Biochemist: The target is a flagellar protein from Aneurinibacillus: MSFDVSNCPRCGRLFRKVRQNVCPSCVKEIDQEYEKVYKFMRKKENRSCNVHDLSEATGVSINQITMFILEGRLSIENNPNMSYPCRSCGGPIRSGSICEKCAGNLKKIASYMKEDEQKRQEEAERRKREQSALYRSGHNE

The starting minibinder, our first parent sequence, has 86 residues: NSHASKAEKELIKFIEGMLKNKEYSEFGELIKEVISEKQVERLTRILEKSPSIKYQKIAEFLKQVLIFFKTGDIELFEKEMLKLFN

Modelled complex:
Amino acid sequence: MSFDVSNCPRCGRLFRKVRQNVCPSCVKEIDQEYEKVYKFMRKKENRSCNVHDLSEATGVSINQITMFILEGRLSIENNPNMSYPCRSCGGPIRSGSICEKCAGNLKKIASYMKEDEQKRQEEAERRKREQSALYRSGHNE
Amino acid sequence: NSHASKAEKELIKFIEGMLKNKEYSEFGELIKEVISEKQVERLTRILEKSPSIKYQKIAEFLKQVLIFFKTGDIELFEKEMLKLFN
């Protein structure tokens, strides 16, 4: 029972975690923010707004709007000027959690890390052979 | 030589960017796909010896990544990250 207590990632308060990842008061605030965003966006005259216009008009943070999109609660498919920040670099994207540039960079880093590990293994193997050769040479003396 | 490799320096730069955005659960999942436990251990040892406060903070992050690799507990990872960086 006491091990079910967690810090709310949004407000930092301790709460008993049952189903939700945020505390009950933050759940209520998020739902209210969603309603504001949804009501604003469903109006025909607001279909061309960007994320900054949406955030300003509703008082909802760009980070929270981004979360609604990533969670699938809010669709931007019919809002051509709507983009949200890449979670890695902050640049504008319309799909996924990180931009193609950051995703590509991460793949390149992973490849370099793999090559780095292989080079370290090869160097360690070479040193073992050199150490073994020196031992055999000194042993035969 | 405890000097970080070119690949390791690029990873450090990426981690810095991710930490600024406070998206800790995504960090755990992304890092798990990029590097092995062995690589995390090596980089942690290099950075924790650095006089740079920035690198020491990244070493603290990597220590939590090691725990996440061993336990698979993303909720604990998020909890510890909140303590470290908030």

Where does it sit?

Structural biologist: Along a target helix bearing hydrophobic Leu106, Ile109 and Met113, then charged Asp116, Glu117 and Arg120, and against loops carrying Arg87 and Ser97. Nothing here is measured; every structure and effect on binding is predicted.

Biochemist: What does Gln39→Asp do in the binder's third helix?

Structural biologist: Predicted binding is weaker. Gln39 rests against target Met113 and hydrogen-bonds to its backbone. Aspartate may be too short for that, but this variant cannot be placed reliably.

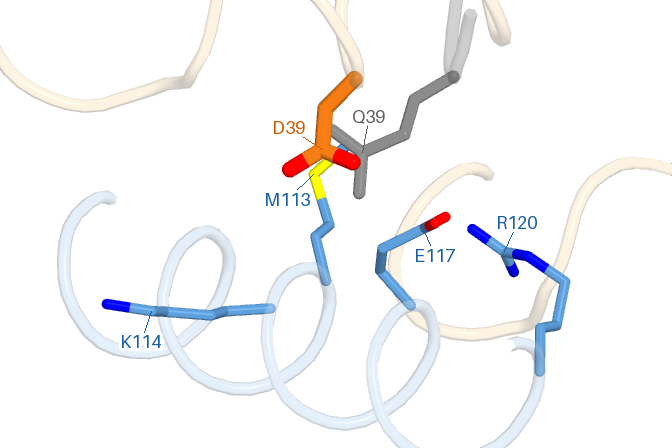
Gln39→Asp near target Met113 and Glu117, with the old side chain gray, the new orange and target residues blue. In every panel, a dashed line is a polar contact in that particular model; only those that persist from model to model count as bonds in the text.

Biochemist: And Phe14→Tyr with Gln39→Trp?

Structural biologist: The pair is computed to be strongly unfavorable. Phe14, in the first helix, touches target Ser88, Leu106 and Ile109. A hydroxyl there, or bulky tryptophan beside target Met113, could fit poorly, though the new contacts are uncertain.

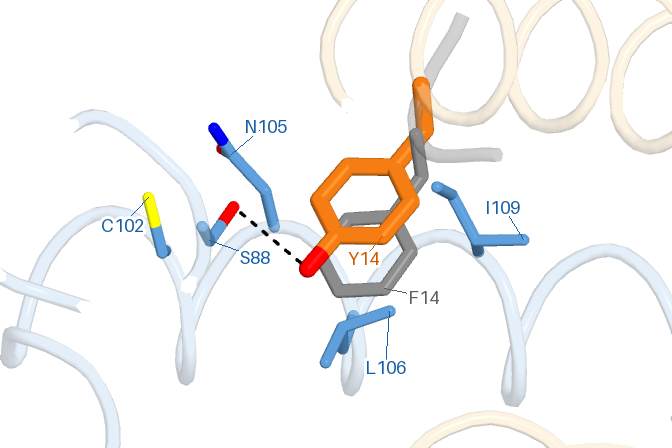
Phe14→Tyr beside target Ser88, Leu106 and Ile109.

Biochemist: What about Ser5→Lys and Arg42→Glu?

Structural biologist: That variant is much less likely to bind, by the model. Ser5 hydrogen-bonds from a loop to target Asp116, while Arg42 lies against like-charged target Arg120. Both new charges look complementary, yet no dependable arrangement emerges to explain the result.

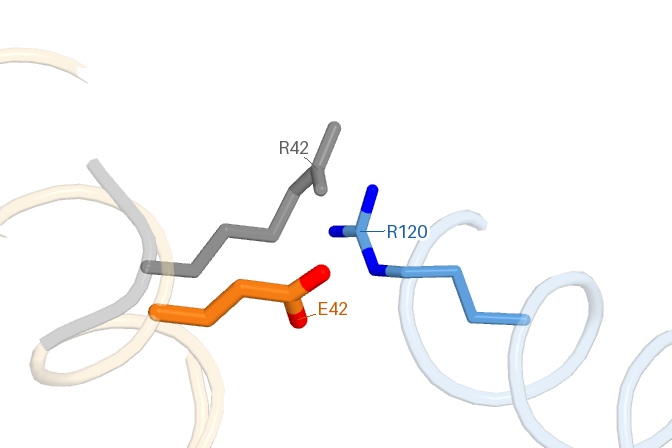
Arg42→Glu near target Arg120, with the variant overlaid on the parent's pose.

Biochemist: Glu23→Asp alone?

Structural biologist: Predicted binding is essentially unchanged, so the parent sequence stays. The shorter loop residue keeps the salt bridge to target Arg87 but no longer packs against it.

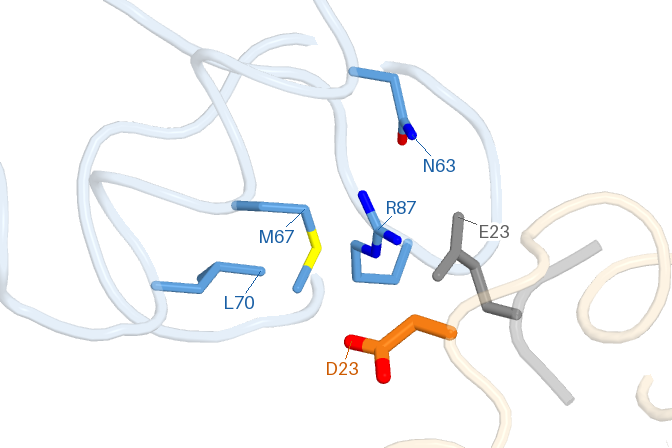
Glu23→Asp near target Met67 and Arg87.

Biochemist: How about Ala4→Leu, Met18→Tyr and Gln39→Glu?

Structural biologist: Together they are computed to be neutral, and none is kept. Position 4 remains without a lasting contact, and position 18 leaves target Ser88. Glu39 trades target Met113 for a salt bridge to Arg120, but approaches the target's negative Glu117, so gains and losses may cancel.

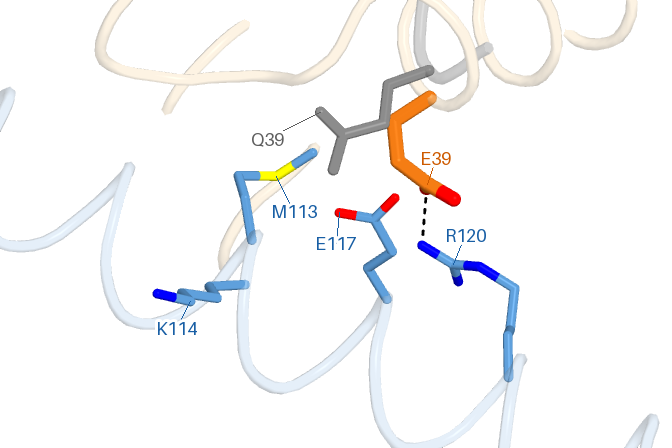
Gln39→Glu among target Met113, Glu117 and Arg120.

Biochemist: Glu26→Arg, Val34→Ala and Arg42→Gln?

Structural biologist: Predicted binding is far weaker, with no trustworthy placement. Glu26, in the second helix, pairs with target Arg87 and hydrogen-bonds to Ser97, so arginine could bring repulsion. Alanine could lose Val34's hold on target Leu106, Ile109 and Ala110. Neither effect is separable from that of Gln42.

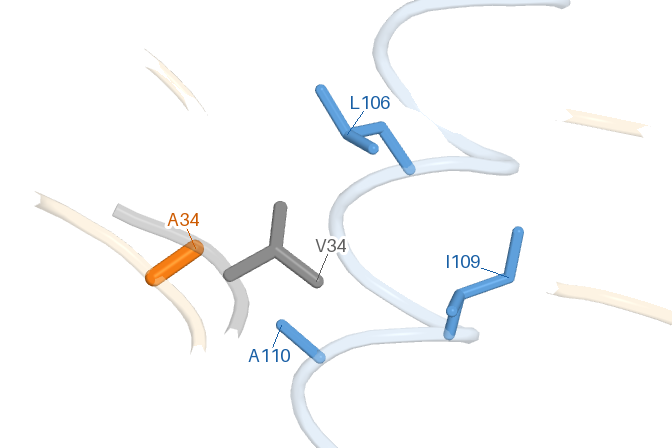
Val34→Ala near target Leu106, Ile109 and Ala110, with the variant overlaid on the parent's pose.

Biochemist: And Glu26→Arg with Ser5→Asn and Glu23→Asp?

Structural biologist: This too is computed to be very unfavorable, and its geometry is unresolved. The original residues engage target Asp116, Arg87 and Ser97. Arginine facing target Arg87 is again a suspect, though never isolated.

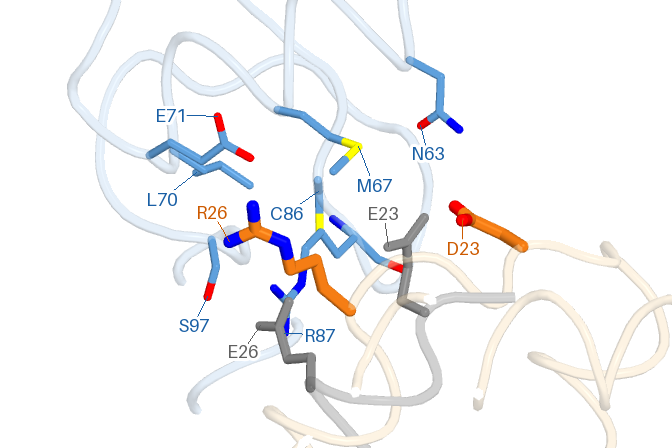
Glu26→Arg and Glu23→Asp near target Arg87 and Ser97.

Biochemist: What do Leu11→Phe, Glu26→Leu and Lys79→Thr give?

Structural biologist: The modelled interface improves greatly, and this becomes the parent sequence. Phe11 meets target Ile109 and Met113 as leucine does, but offers more hydrophobic surface. Leu26 replaces polar bonds to target Arg87 and Ser97 with packing, perhaps avoiding the cost of burying a charge. Position 79 has no persistent contact either way, while binder Ile31 gains target Leu106. No single substitution can be credited.

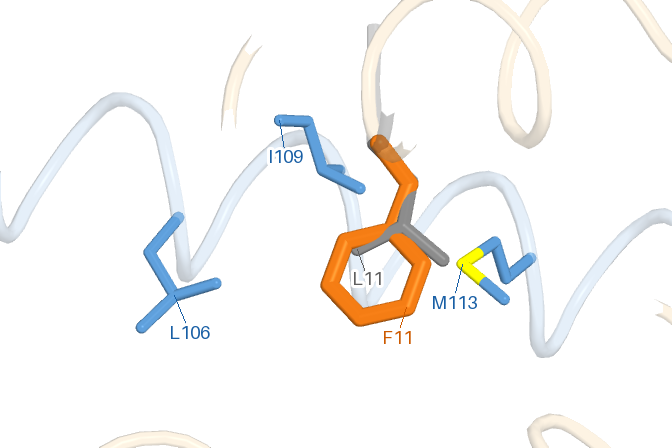
Leu11→Phe beside target Leu106, Ile109 and Met113.

Biochemist: Gly28→Ala with Phe68→Tyr?

Structural biologist: Predicted binding is stronger, and both are carried forward. Neither position steadily touches the target before or after, so contacts offer no explanation. Alanine might stabilize the second helix, or tyrosine settle the fourth.

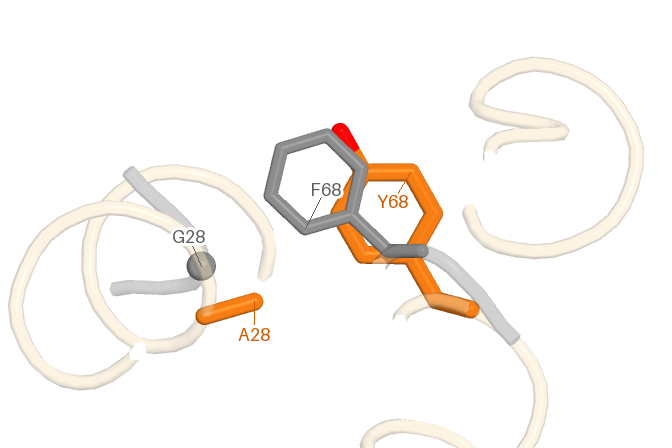
Gly28→Ala and Phe68→Tyr, with no target residue close enough to draw.

Biochemist: What of Ala7→Met, Glu8→Gln and Met18→Ala?

Structural biologist: By the model, binding becomes far less likely. In the first helix, Ala7 fits against target Tyr112 and Met113, Glu8 against Met113, and Met18 against Ser88. Methionine might crowd alanine's spot, but without a credible complex that is conjecture.

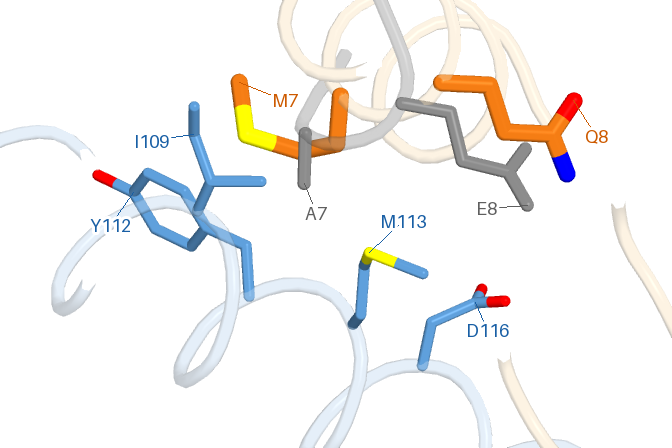
Ala7→Met and Glu8→Gln near target Tyr112, Met113 and Asp116.

Biochemist: Phe11→Leu together with Glu23→Pro?

Structural biologist: The variant is predicted to bind more weakly. Leu11 still reaches target Ile109 and Met113, whereas Pro23 touches target Met67 and gives up the salt bridge to Arg87. The lost ring, the lost charge or a stiffer loop could each matter.

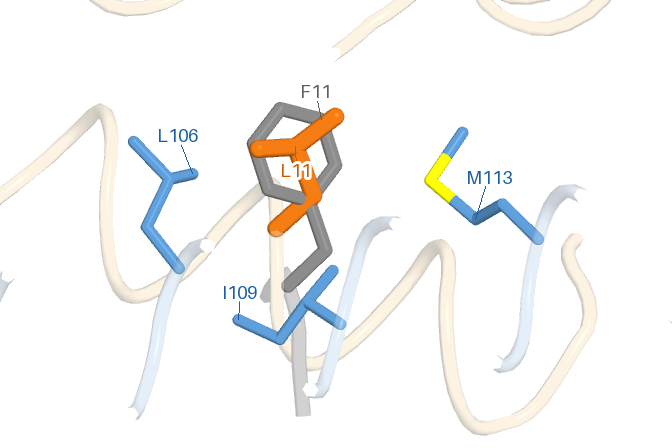
Phe11→Leu beside target Leu106, Ile109 and Met113.

Biochemist: What does Glu23→Asp do in the present parent sequence?

Structural biologist: Here it is computed to be favorable, and it is kept. Asp23 retains both packing and the salt bridge with target Arg87. Binder Phe11 gains target Leu106, and the fifth helix's Glu75 and Glu78 reach target Arg19 and Asn21, although contacts with target Ser88 disappear. The same substitution is neutral in the starting design, so its value seems to depend on the surrounding sequence.

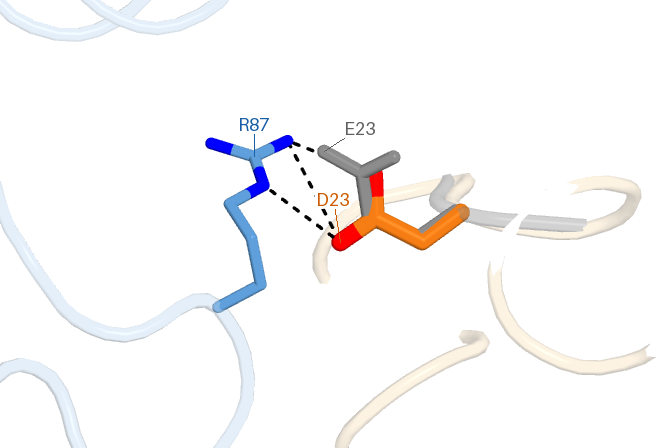
Glu23→Asp at target Arg87, with the old binder overlaid on the new pose.

Biochemist: And Leu30→Lys?

Structural biologist: The modelled interface deteriorates sharply. Leu30, in the second helix, leans on target Ile98. Lysine touches both that residue and target Leu106, but the binder shifts and its Phe11 loses target Leu106 and Met113. This hydrophobic patch probably accommodates a charge poorly.

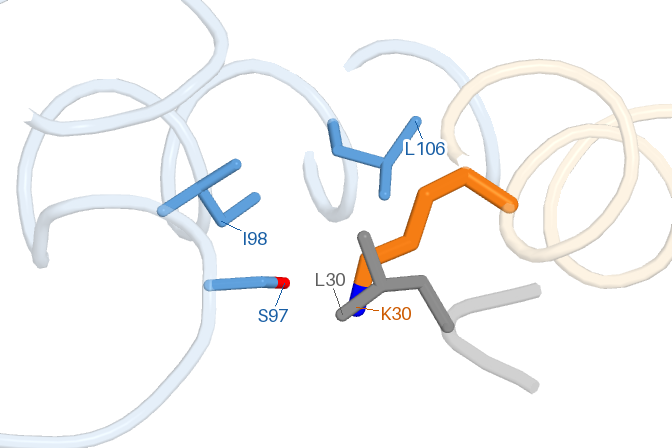
Leu30→Lys near target Ser97, Ile98 and Leu106.

Biochemist: How do Ala7→Leu, Asn21→Arg and Leu26→Phe fare?

Structural biologist: Much weaker binding is predicted. Leu7 keeps target Tyr112 but loses Met113, Arg21 preserves the hydrogen bond to target Arg87's backbone, and Phe26 adds target Ile98. The binder moves, however, and its Ser5 leaves target Asp116. Three larger side chains may be more than the surface accepts.

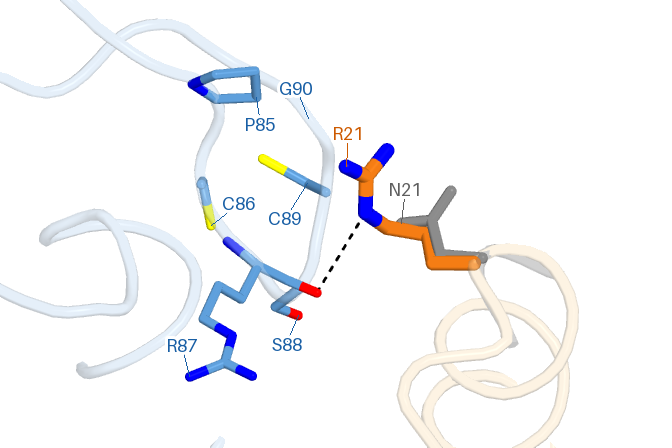
Asn21→Arg near target Arg87, Ser88 and Cys89, with the old binder overlaid on the new pose.

Biochemist: Lys38→Leu?

Structural biologist: Computed binding stays about level, and the parent sequence stands. This third-helix lysine only grazes target Glu117, and leucine finds no stable partner, so little seems at stake.

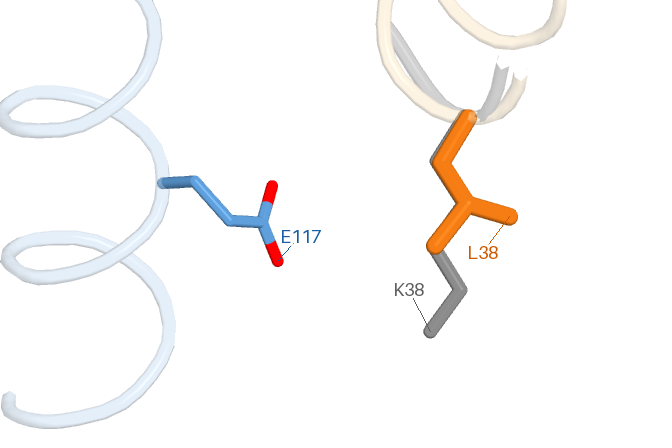
Lys38→Leu near target Glu117.

Biochemist: What about Leu26→Glu with Leu30→Ile?

Structural biologist: They are computed to be highly unfavorable. Glu26 hydrogen-bonds to target Ser97 but loses leucine's packing against Arg87, without forming a salt bridge. Ile30, branched closer to its backbone, merely brushes target Ser97, Ile98 and Leu106. Looser packing at either position could be responsible.

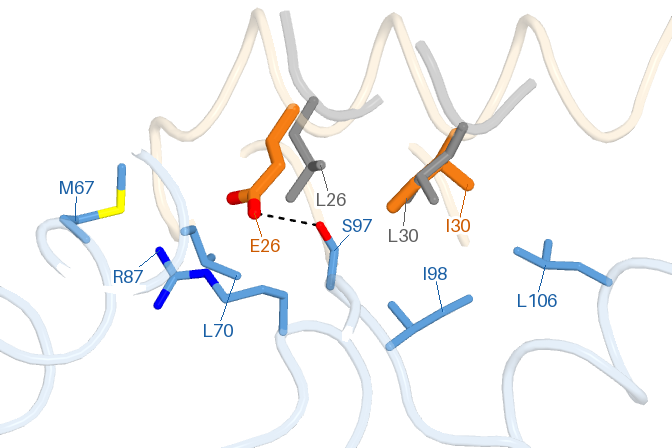
Leu26→Glu and Leu30→Ile near target Arg87, Ser97 and Ile98.

Biochemist: And Glu10→Asn, Phe14→Leu and Asp23→Asn?

Structural biologist: This variant is predicted to bind much more weakly. Positions 10 and 14 still meet target Ile109 and Leu106, but neutral Asn23 offers target Arg87 a hydrogen bond in place of a salt bridge. The binder shifts, losing target Arg19 and Asn21. The missing charge and the smaller side chains may both contribute.

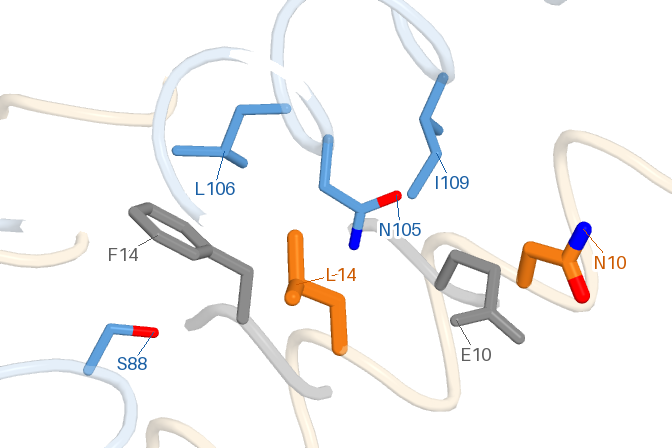
Phe14→Leu and Glu10→Asn near target Leu106 and Ile109.

Biochemist: Which design comes out best overall?

Structural biologist: The one with Leu11→Phe, Glu23→Asp, Glu26→Leu, Gly28→Ala, Phe68→Tyr and Lys79→Thr, predicted to bind far more tightly than the start: NSHASKAEKEFIKFIEGMLKNKDYSLFAELIKEVISEKQVERLTRILEKSPSIKYQKIAEFLKQVLIYFKTGDIELFETEMLKLFN

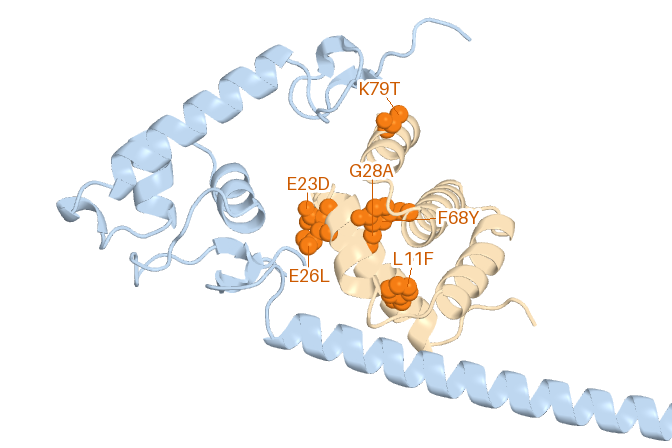
The final complex, with the target pale blue, the binder pale orange and side chains that differ from the start as orange spheres.

Biochemist: So what does this target want from a binder?

Structural biologist: The predictions favor hydrophobic cover for target Leu106, Ile109 and Met113, supplied by binder Phe11, Phe14, Ile31, Val34 and Ile35, with a small Ala7 alongside. At target Arg87, Ser97 and Ile98, they favor leucines at binder positions 26 and 30 and a short acidic residue at 23. Polar binder residues line the edges: Ser5 at target Asp116, Gln39 at Met113 and Glu75 at Arg19.

They disfavor lysine at 30 and aspartate at 39. Less certainly, since these substitutions come in groups, they argue against a charge at 26, losing the charge at 23, and extra bulk at 7.